# Minibinder mutants against a Sordariomycetes lipid binding protein

The target is a lipid binding protein from Sordariomycetes.

Target sequence: MPTFRIKQLLPLAVGLASSVALGPDRQHVLGPEQTQTVQAIDGSGVHDELLKAQIIPQIIDDFAPAFLLHAEWSSKTHAELGNDVRPDKLEPQPTITLTPTITTKASSPRHRRDSSDGDTAARAAEDKQCPGPIGADVKSNMTYAIVLTDPDAPSYHDNKWSEFCHWIATGRVIVTPKPPRGQQQGGDGEEGRGGCPQLSLTGLEDVVPYKPPAPPKKTGRHRYVFLAFTPVNATTLPLNVTKPGERKRWGMDKPGSGVREWAEENGLAPIAANFIFAQNNKQ

Starting binder: MSRREVEEAVRAIIAEARRELREIAAEEGITEEELFLAVLGYLPVVRREFARRLGHPPRDYETQRALLDGLAEIYLELLRELRRRR

Modelled complex:
């Protein structure tokens, strides 16, 4: 797959260019919907990264993401399933949005259909699995908790403060419109078959206020893991979750205690995750 | 307990969710946005029903994936029906 010998010659297509991954077999995603054709694929990609980073099962039990979680600190700083971010970019509380995975399913049937194609237009219409335009004030019936946790406190090799609780908030979701021509950054997609509405968490009330990641010197990379939860009992009432007595170990006695125990105590099930790595610049 | 029992439970849960969501989708004047929100709101419902039937929440990726896929199929089915009524 490397398009060139260079990439080819090295059987370790090892991140030579982390974007080598982008290469060749980029299967020309042509219709945007085609690339996002099976939401299982989107959720399984998140799941794979959670396994690789040992977030499952170390921090939380196995689950299938029902949403893609987006965390943005600025236009240039986002969580991208294990990207490295400098701590000075993480000062403000990030904006969290959720994209449901159930709305990205559409394109596989297209190739199944035997496309002697008699219905190009119809297929294009079917490829849009999103609802029509949604006003900003449409409300969800779901109630959420969002957390940020660091399992590597004070370091990956010494977890005596882990997990460290950086944020717990609860709230309701609102549906936000798809960004206008979000293609301003490229994917023009408008094609109308692109982007589905996203869910923003608004009206969040902090249970534990956001504390920016600030990994200590000489402790290497820390994982900073966002998780979103919904109640197991399917209530739509505002959540009343316990506040840990302190950030270290989520207020529990045993090193390594954290979000799993807290979620069980509060009757919560995970629905989405994302994460970054960050480290102090002095190692 | 057995994989077959789990699969049967998932099918039954999704079948019930389909009937209930179909009644919601049949309401006069329902919008596509309201249908979407109703299906999203069933995510916790199907998980709760799984726990009621099996005594524990779904904990493995495959089972949870199957519940999500079932809801996705319901959504697509009902959306197509809603669009045909217009």
């Amino acid at each position: 797959m490397p398009t060139f010998r260079i990439k080819q010659l090295l059987p370790l297509a090892v991140g030579l260019a982390s974007s080598v991954a982008l290469g060749p077999d980029r299967q020309h995603v042509l219709g945007p919907e085609q690339t996002q054709t099976v939401q299982a694929i989107d959720g399984s990609g998140v799941h794979d990264e959670l396994l690789k980073a040992q977030i499952i099962p170390q921090i939380i039990d196995d689950f299938a993401p029902a949403f893609l979680l987006h965390a943005e600190w600025s236009s240039k700083t986002h969580a991208e399933l294990g990207n490295d971010v400098r701590p000075d970019k993480l000062e403000p509380q990030p904006t969290i949005t959720l994209t449901p995975t159930i709305t990205t399913k559409a394109s596989s049937p297209r190739h199944r259909r035997d496309s002697s194609d008699g219905d190009t237009a119809a297929r294009a219409a079917e490829d849009k699995q999103c609802p029509g335009p949604i006003g900003a004030d449409v409300k969800s019936n779901m109630t959420y908790a969002i957390v940020l946790t660091d399992p590597d406190a004070p370091s990956y090799h010494d977890n005596k403060w882990s997990e460290f609780c950086h944020w717990i908030a609860t709230g309701r979701v609102i549906v936000t419109p798809k960004p206008p021509r979000g293609q301003q950054q490229g994917g023009d997609g408008e094609e109308g078959r692109g982007g589905c509405p996203q869910l923003s968490l608004t009206g969040l009330e902090d249970v534990v206020p956001y504390k920016p990641p600030a990994p200590p010197k000489k402790t290497g990379r820390h994982r900073y893991v966002f998780l979103a939860f919904t109640p197991v009992n399917a209530t739509t009432l505002p959540l009343n979750v316990t506040k840990p007595g302190e950030r270290k170990r989520w207020g529990m006695d045993k090193p390594g205690s954290g979000v799993r125990e807290w979620a069980e105590e509060n009757g919560l099930a995970p629905i989405a995750a994302n994460f970054i790595f960050a480290q102090n610049n002095k190692q | 307990m057995s994989r077959r029992e789990v699969e049967e439970a998932v099918r039954a849960i999704i079948a019930e969710a389909r009937r209930e969501l179909r009644e919601i989708a049949a309401e006069e004047g329902i919008t596509e946005e309201e249908l979407f929100l109703a299906v999203l709101g069933y995510l916790p419902v199907v998980r709760r029903e799984f726990a009621r039937r099996l005594g524990h929440p779904p904990r493995d990726y495959e089972t949870q994936r199957a519940l999500l896929d079932g809801l996705a199929e319901i959504y697509l089915e009902l959306l197509r029906e809603l669009r045909r009524r217009r």

Every structure and binding outcome here is computed; none has been measured.

## D60E

Binder loop residue D60 only grazes target D62. With D60E, predicted affinity is essentially unchanged, and the starting design remains the running best. E60 finds no lasting partner. Binder D69 gains a salt bridge to target K105 while binder Y61 loses its backbone hydrogen bond to target D62, changes that may offset each other.

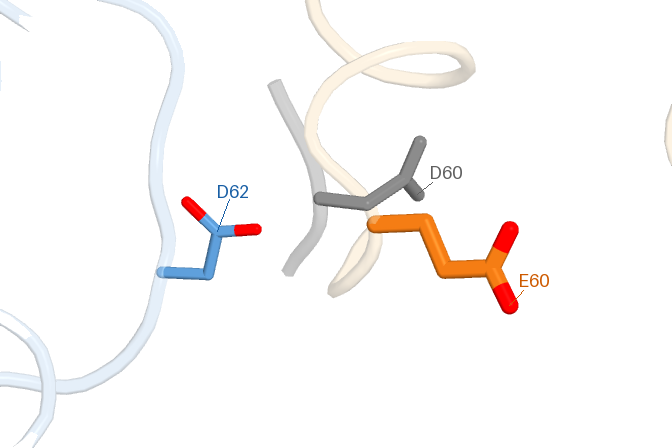
D60E beside target D62, with the old side chain in gray, the new one in orange and target residues in blue. Each close-up shows one of several predicted models, with close polar atoms joined by dashes; a bond that most other predictions lack is treated as absent in the text.

## E33F/L40Y/Q64R

In the binder's second helix, E33 rests on target I134, and L40 on target F67 and M142. Q64, in the third helix, packs against target F63 and A64 and hydrogen-bonds to the target backbone at D62 and A64.

The mutant is a far poorer predicted binder and is dropped. It yields no reliable binding pose, so its contacts cannot be read. Tyrosine may crowd a hydrophobic site, or arginine may disrupt glutamine's hydrogen bonds, but neither effect is isolated.

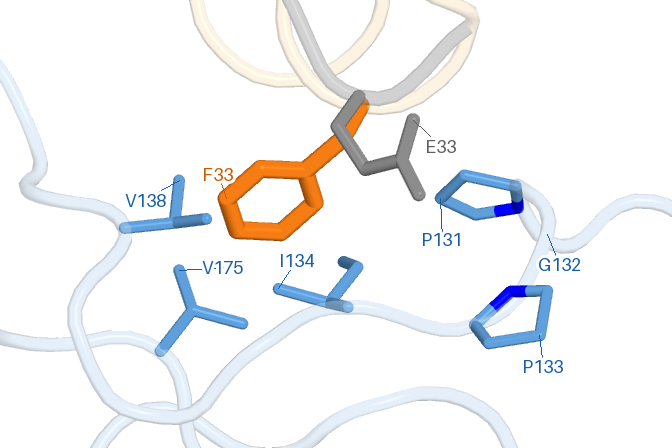
E33F laid onto the earlier pose, near target P131, I134, V138 and V175.

## L40M

Here the leucine lying against target F67 and M142 becomes methionine. The calculation has no real preference, so L40 stays. In a shifted pose, M40 keeps target F67 and trades M142 for P100 and I102. This hydrophobic patch seems to accept either nonpolar side chain.

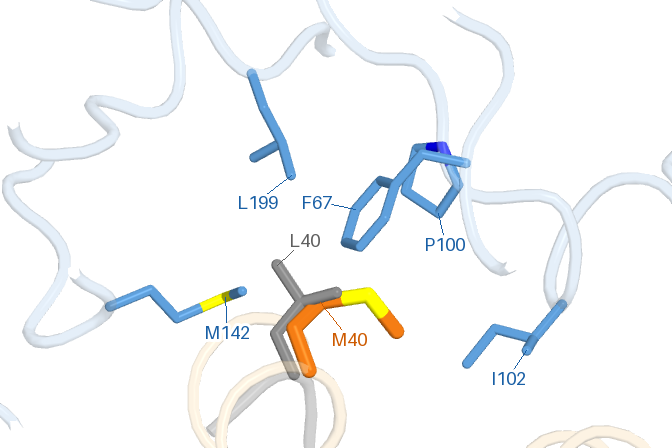
L40M among target F67, P100, I102, M142 and L199.

## R59S/Y61L/A72R

Binder loop residue R59 brushes target D62. In the third helix, Y61 packs on target H47 and A64 and makes a backbone hydrogen bond to D62, while A72 sits against target I102.

The mutant performs about as well as the running best in silico and is not kept. L61 packs on target H47 and D62 through A64, and R72 adds hydrogen bonds to the target backbone at T101 and T104. Binder L68 loses target A64 as the pose moves, so gains and losses may balance.

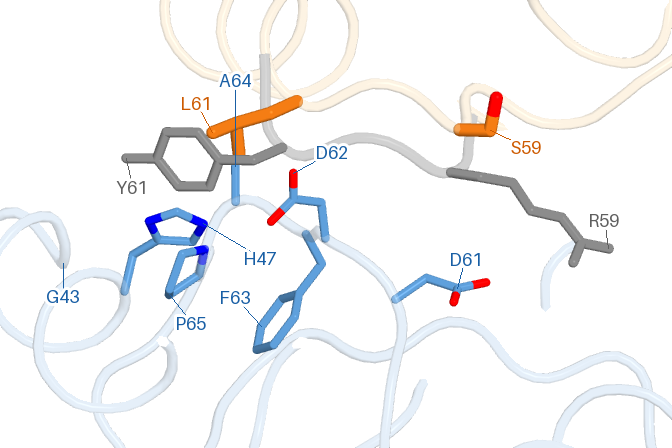
Y61L and R59S near target H47, D62, F63 and A64.

## F36L

F36, in the binder's second helix, lies against target P100, T103 and P131. Predicted affinity rises with leucine, and this mutant becomes the running best. L36 keeps target P131 and picks up I102, which binder V39 now reaches too. Replacing the bulky ring probably lets the helix settle more snugly against I102.

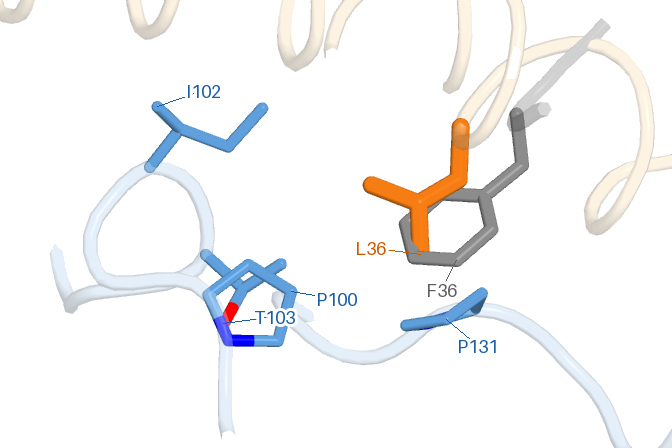
F36L with target P100, I102, T103 and P131.

## E32L/E33F/L36M

Binder E32 hydrogen-bonds to the backbone of target G132, E33 touches target I134, and L36 contacts target I102 and P131. Changing all three leaves predicted affinity about level, and none is carried forward.

L32 and M36 both meet target P131, and F33 spreads over P131, I134, V138 and V175. The added nonpolar packing may merely compensate for the lost hydrogen bond. Since E33F is tolerated here, L40Y or Q64R is the likelier cause of the earlier loss of pose, although the backgrounds differ.

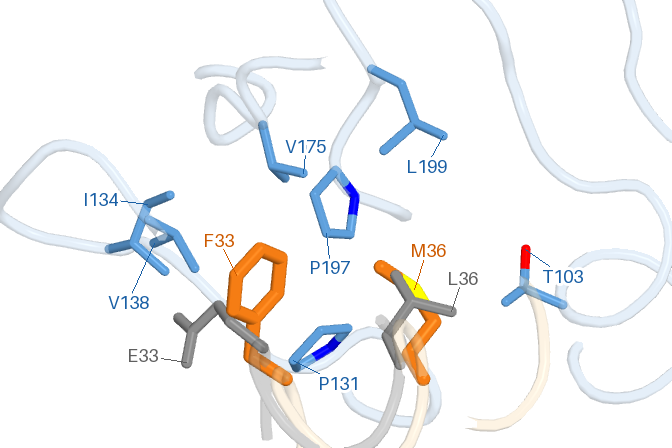
E33F and L36M near target T103, P131, I134, V138 and V175.

## E32D/E33K/V39L

This mutant alters the same binder glutamates, at target G132 and I134, along with V39, which packs on target I102. It underperforms in silico and is discarded.

D32 has no stable contact, K33 lies along target G132 through I134, and L39 only skims I102. The lost hydrogen bond, the charge reversal and the looser packing could each contribute.

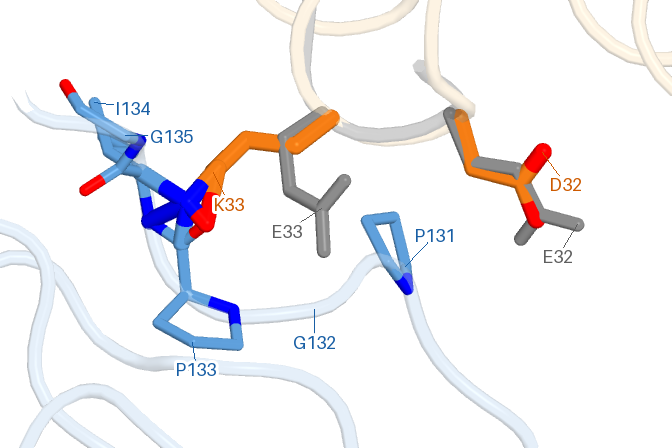
E33K and E32D by target P131 through G135, with the old binder laid onto the new pose.

## R80L

Binder R80, in the third helix, has no persistent contact with the target. Predicted affinity holds steady with leucine, and the running best stands. L80 finds no partner either, suggesting that this position lies outside the working interface.

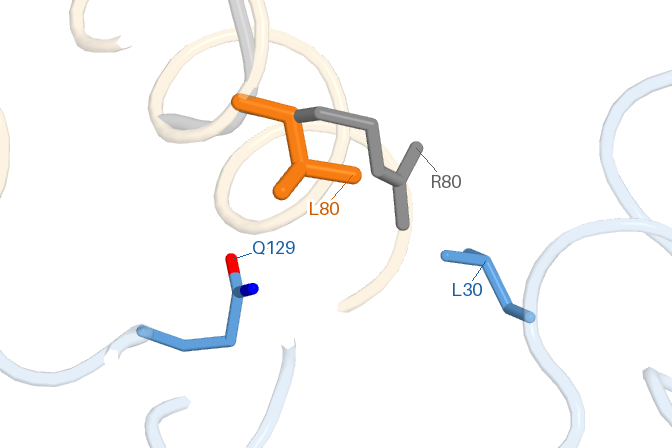
R80L with target L30 and Q129, the old binder laid onto the new pose.

## L68V

L68, in the binder's third helix, covers target A64 and A66. The valine mutant is neither favored nor disfavored by the calculation, so leucine stays. The shorter V68 reaches only A66, and binder V39 loses target I102. New polar contacts may compensate: binder R65 hydrogen-bonds to the backbone of target P65, and binder D69 pairs with target K105.

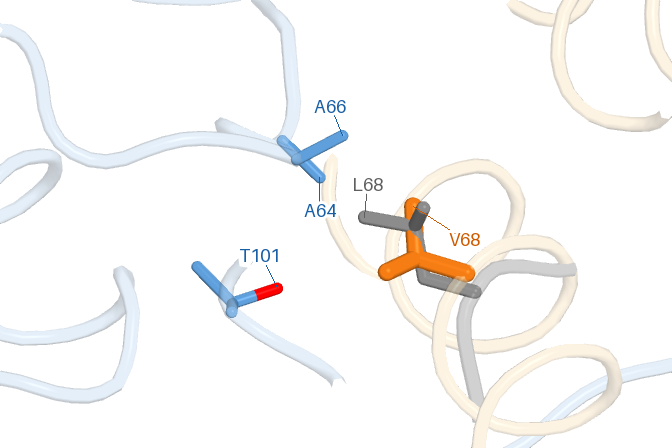
L68V near target A64, A66 and T101, with the old binder laid onto the new pose.

## R48H

Binder R48, in the second helix, hydrogen-bonds to the backbone of target N233. Histidine gives a comparable predicted binder and is not adopted. H48 loses that bond and just grazes target V232, so the bond appears dispensable.

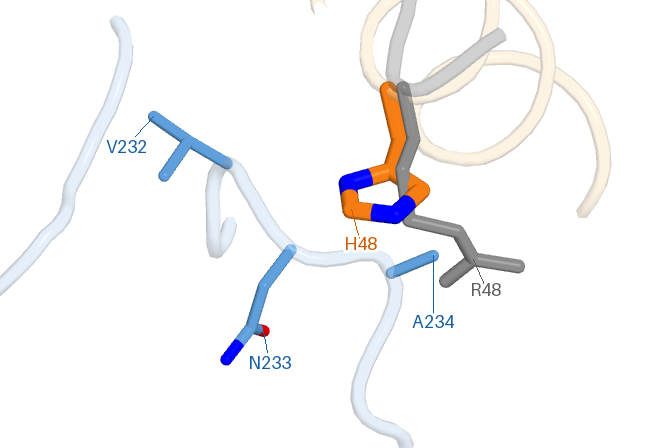
R48H beside target V232, N233 and A234.

## E32D

Binder E32, which hydrogen-bonds to the backbone of target G132, is now shortened on its own. Predicted affinity hardly moves, and E32 is retained. D32 gives up the bond and rests on target P131. The decline with E32D/E33K/V39L therefore probably comes from E33K, V39L or the combination.

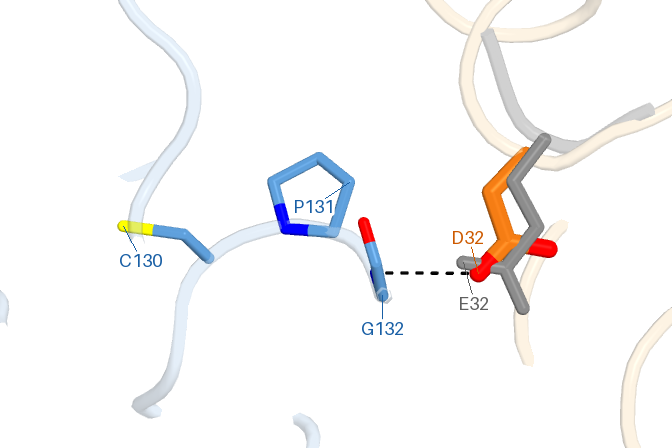
E32D next to target C130, P131 and G132.

## E62A/R80S/R83A

In the binder's third helix, E62 sits near the like-charged target D62, R80 has no regular partner, and R83 hydrogen-bonds to the backbone of target C130. The mutant ties with the running best in silico and is set aside. None of the smaller residues keeps a target contact. Relieved repulsion may cancel the lost bond, or both may matter little.

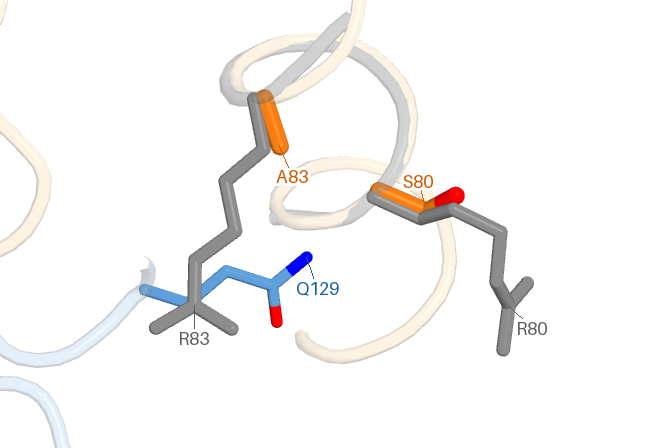
R83A and R80S with target Q129, the old binder laid onto the new pose.

## R65K

Binder R65, in the third helix, lightly touches target A64, P65 and T101. Lysine is favored by the calculation, and R65K joins F36L in the running best. K65 merely brushes A64, so its own contacts do not explain the gain. The pose shifts and binder Y75 hydrogen-bonds to the backbone of target Q129, hinting at an indirect effect.

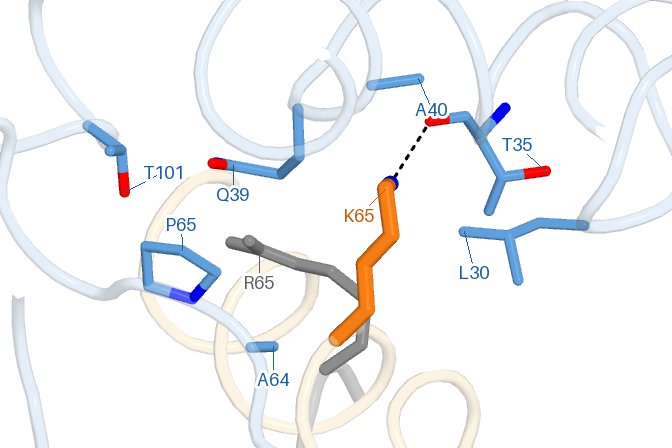
R65K near target A64, P65 and T101.

## L37R/E62M/E73M

Binder L37 nestles against target V138, S140 and V175, whereas E62 and E73 have no consistent target contacts in the running best. Predicted affinity falls, and the mutant is dropped.

R37 only glances off target I134 and K139, and neither methionine engages the target. Binder L36 also loses target P131, and Y75 its hydrogen bond to Q129. Putting a charge on a largely hydrophobic patch, near a lysine, is the likeliest cause, though L37R is not tested alone.

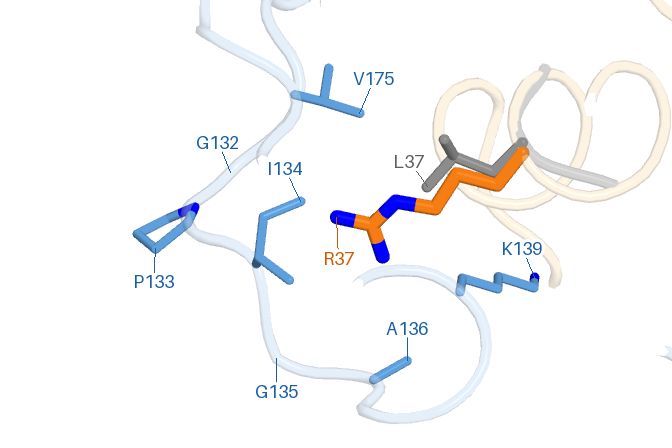
L37R near target I134, K139 and V175, with the old binder laid onto the new pose.

## L43I/R48L/L54I

Along the binder's second helix, L43 grazes target A66 and I271, R48 hydrogen-bonds to the backbone of target N233, and L54 makes no lasting target contact. The mutant outperforms the running best in silico and replaces it.

I43 packs against target A66 and F67, L48 lies on N233, and I54 remains unengaged. Binder L36 loses target I102 in the shifted pose. Better nonpolar packing plausibly explains the gain, but no single mutation can be credited.

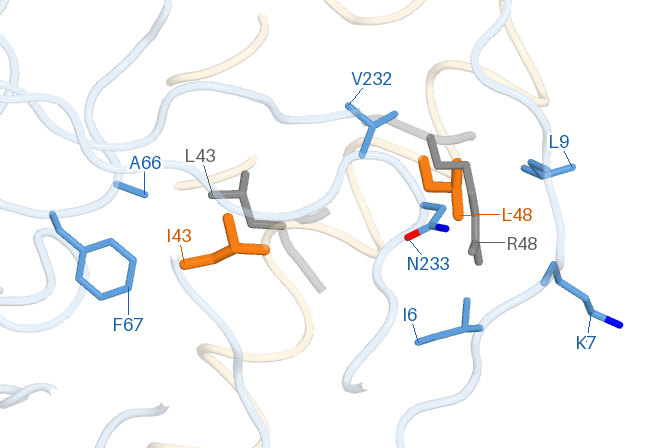
R48L and L43I near target A66, F67, V232 and N233.

## F36L/L43I/R48L/L54I/R65K

This combination is the best design overall, a far better predicted binder than the start, with a confidently modelled interface.

Final binder: MSRREVEEAVRAIIAEARRELREIAAEEGITEEELLLAVLGYIPVVRLEFARRIGHPPRDYETQKALLDGLAEIYLELLRELRRRR

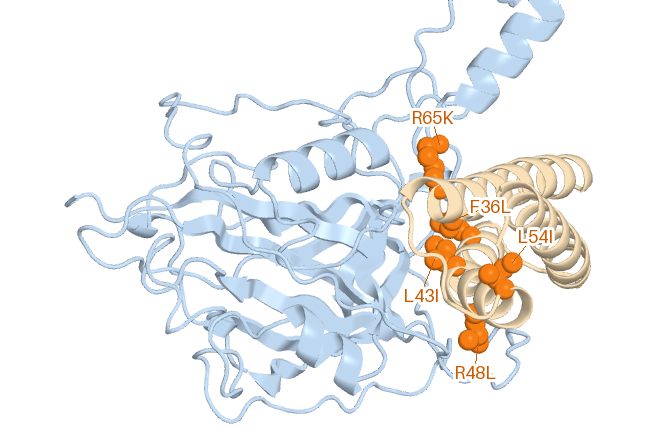
The final complex, with the target in pale blue, the binder in pale orange and the side chains that differ from the start as orange spheres.

## What the target wants

The predictions favor a mostly aliphatic face on the binder's second helix. Leucine at 36, ending up against target P133, is preferred to phenylalanine. L37 covers target V138, S140 and V175, V39 meets I102, and L40 fills the patch formed by F67, P100, I102, M142 and L199, where methionine is also tolerated. I43 on target A66 and F67 and L48 on N233 are supported as a set with I54.

On the binder's third helix, Q64 supplies hydrogen bonds to the target backbone at D62 and A64. Y61 and L68 pack around target A64, and A72 and Y75 against I102. Lysine is favored over arginine at binder position 65, while the changes tried at 60, 62, 80 and 83 bring no predicted gain.

The combinations to avoid are those containing L37R, E33K with V39L, or L40Y with Q64R, although individual blame is uncertain. Overall, the calculations favor close-fitting nonpolar side chains at the center of the interface, and extra contacts alone do not reliably raise predicted affinity.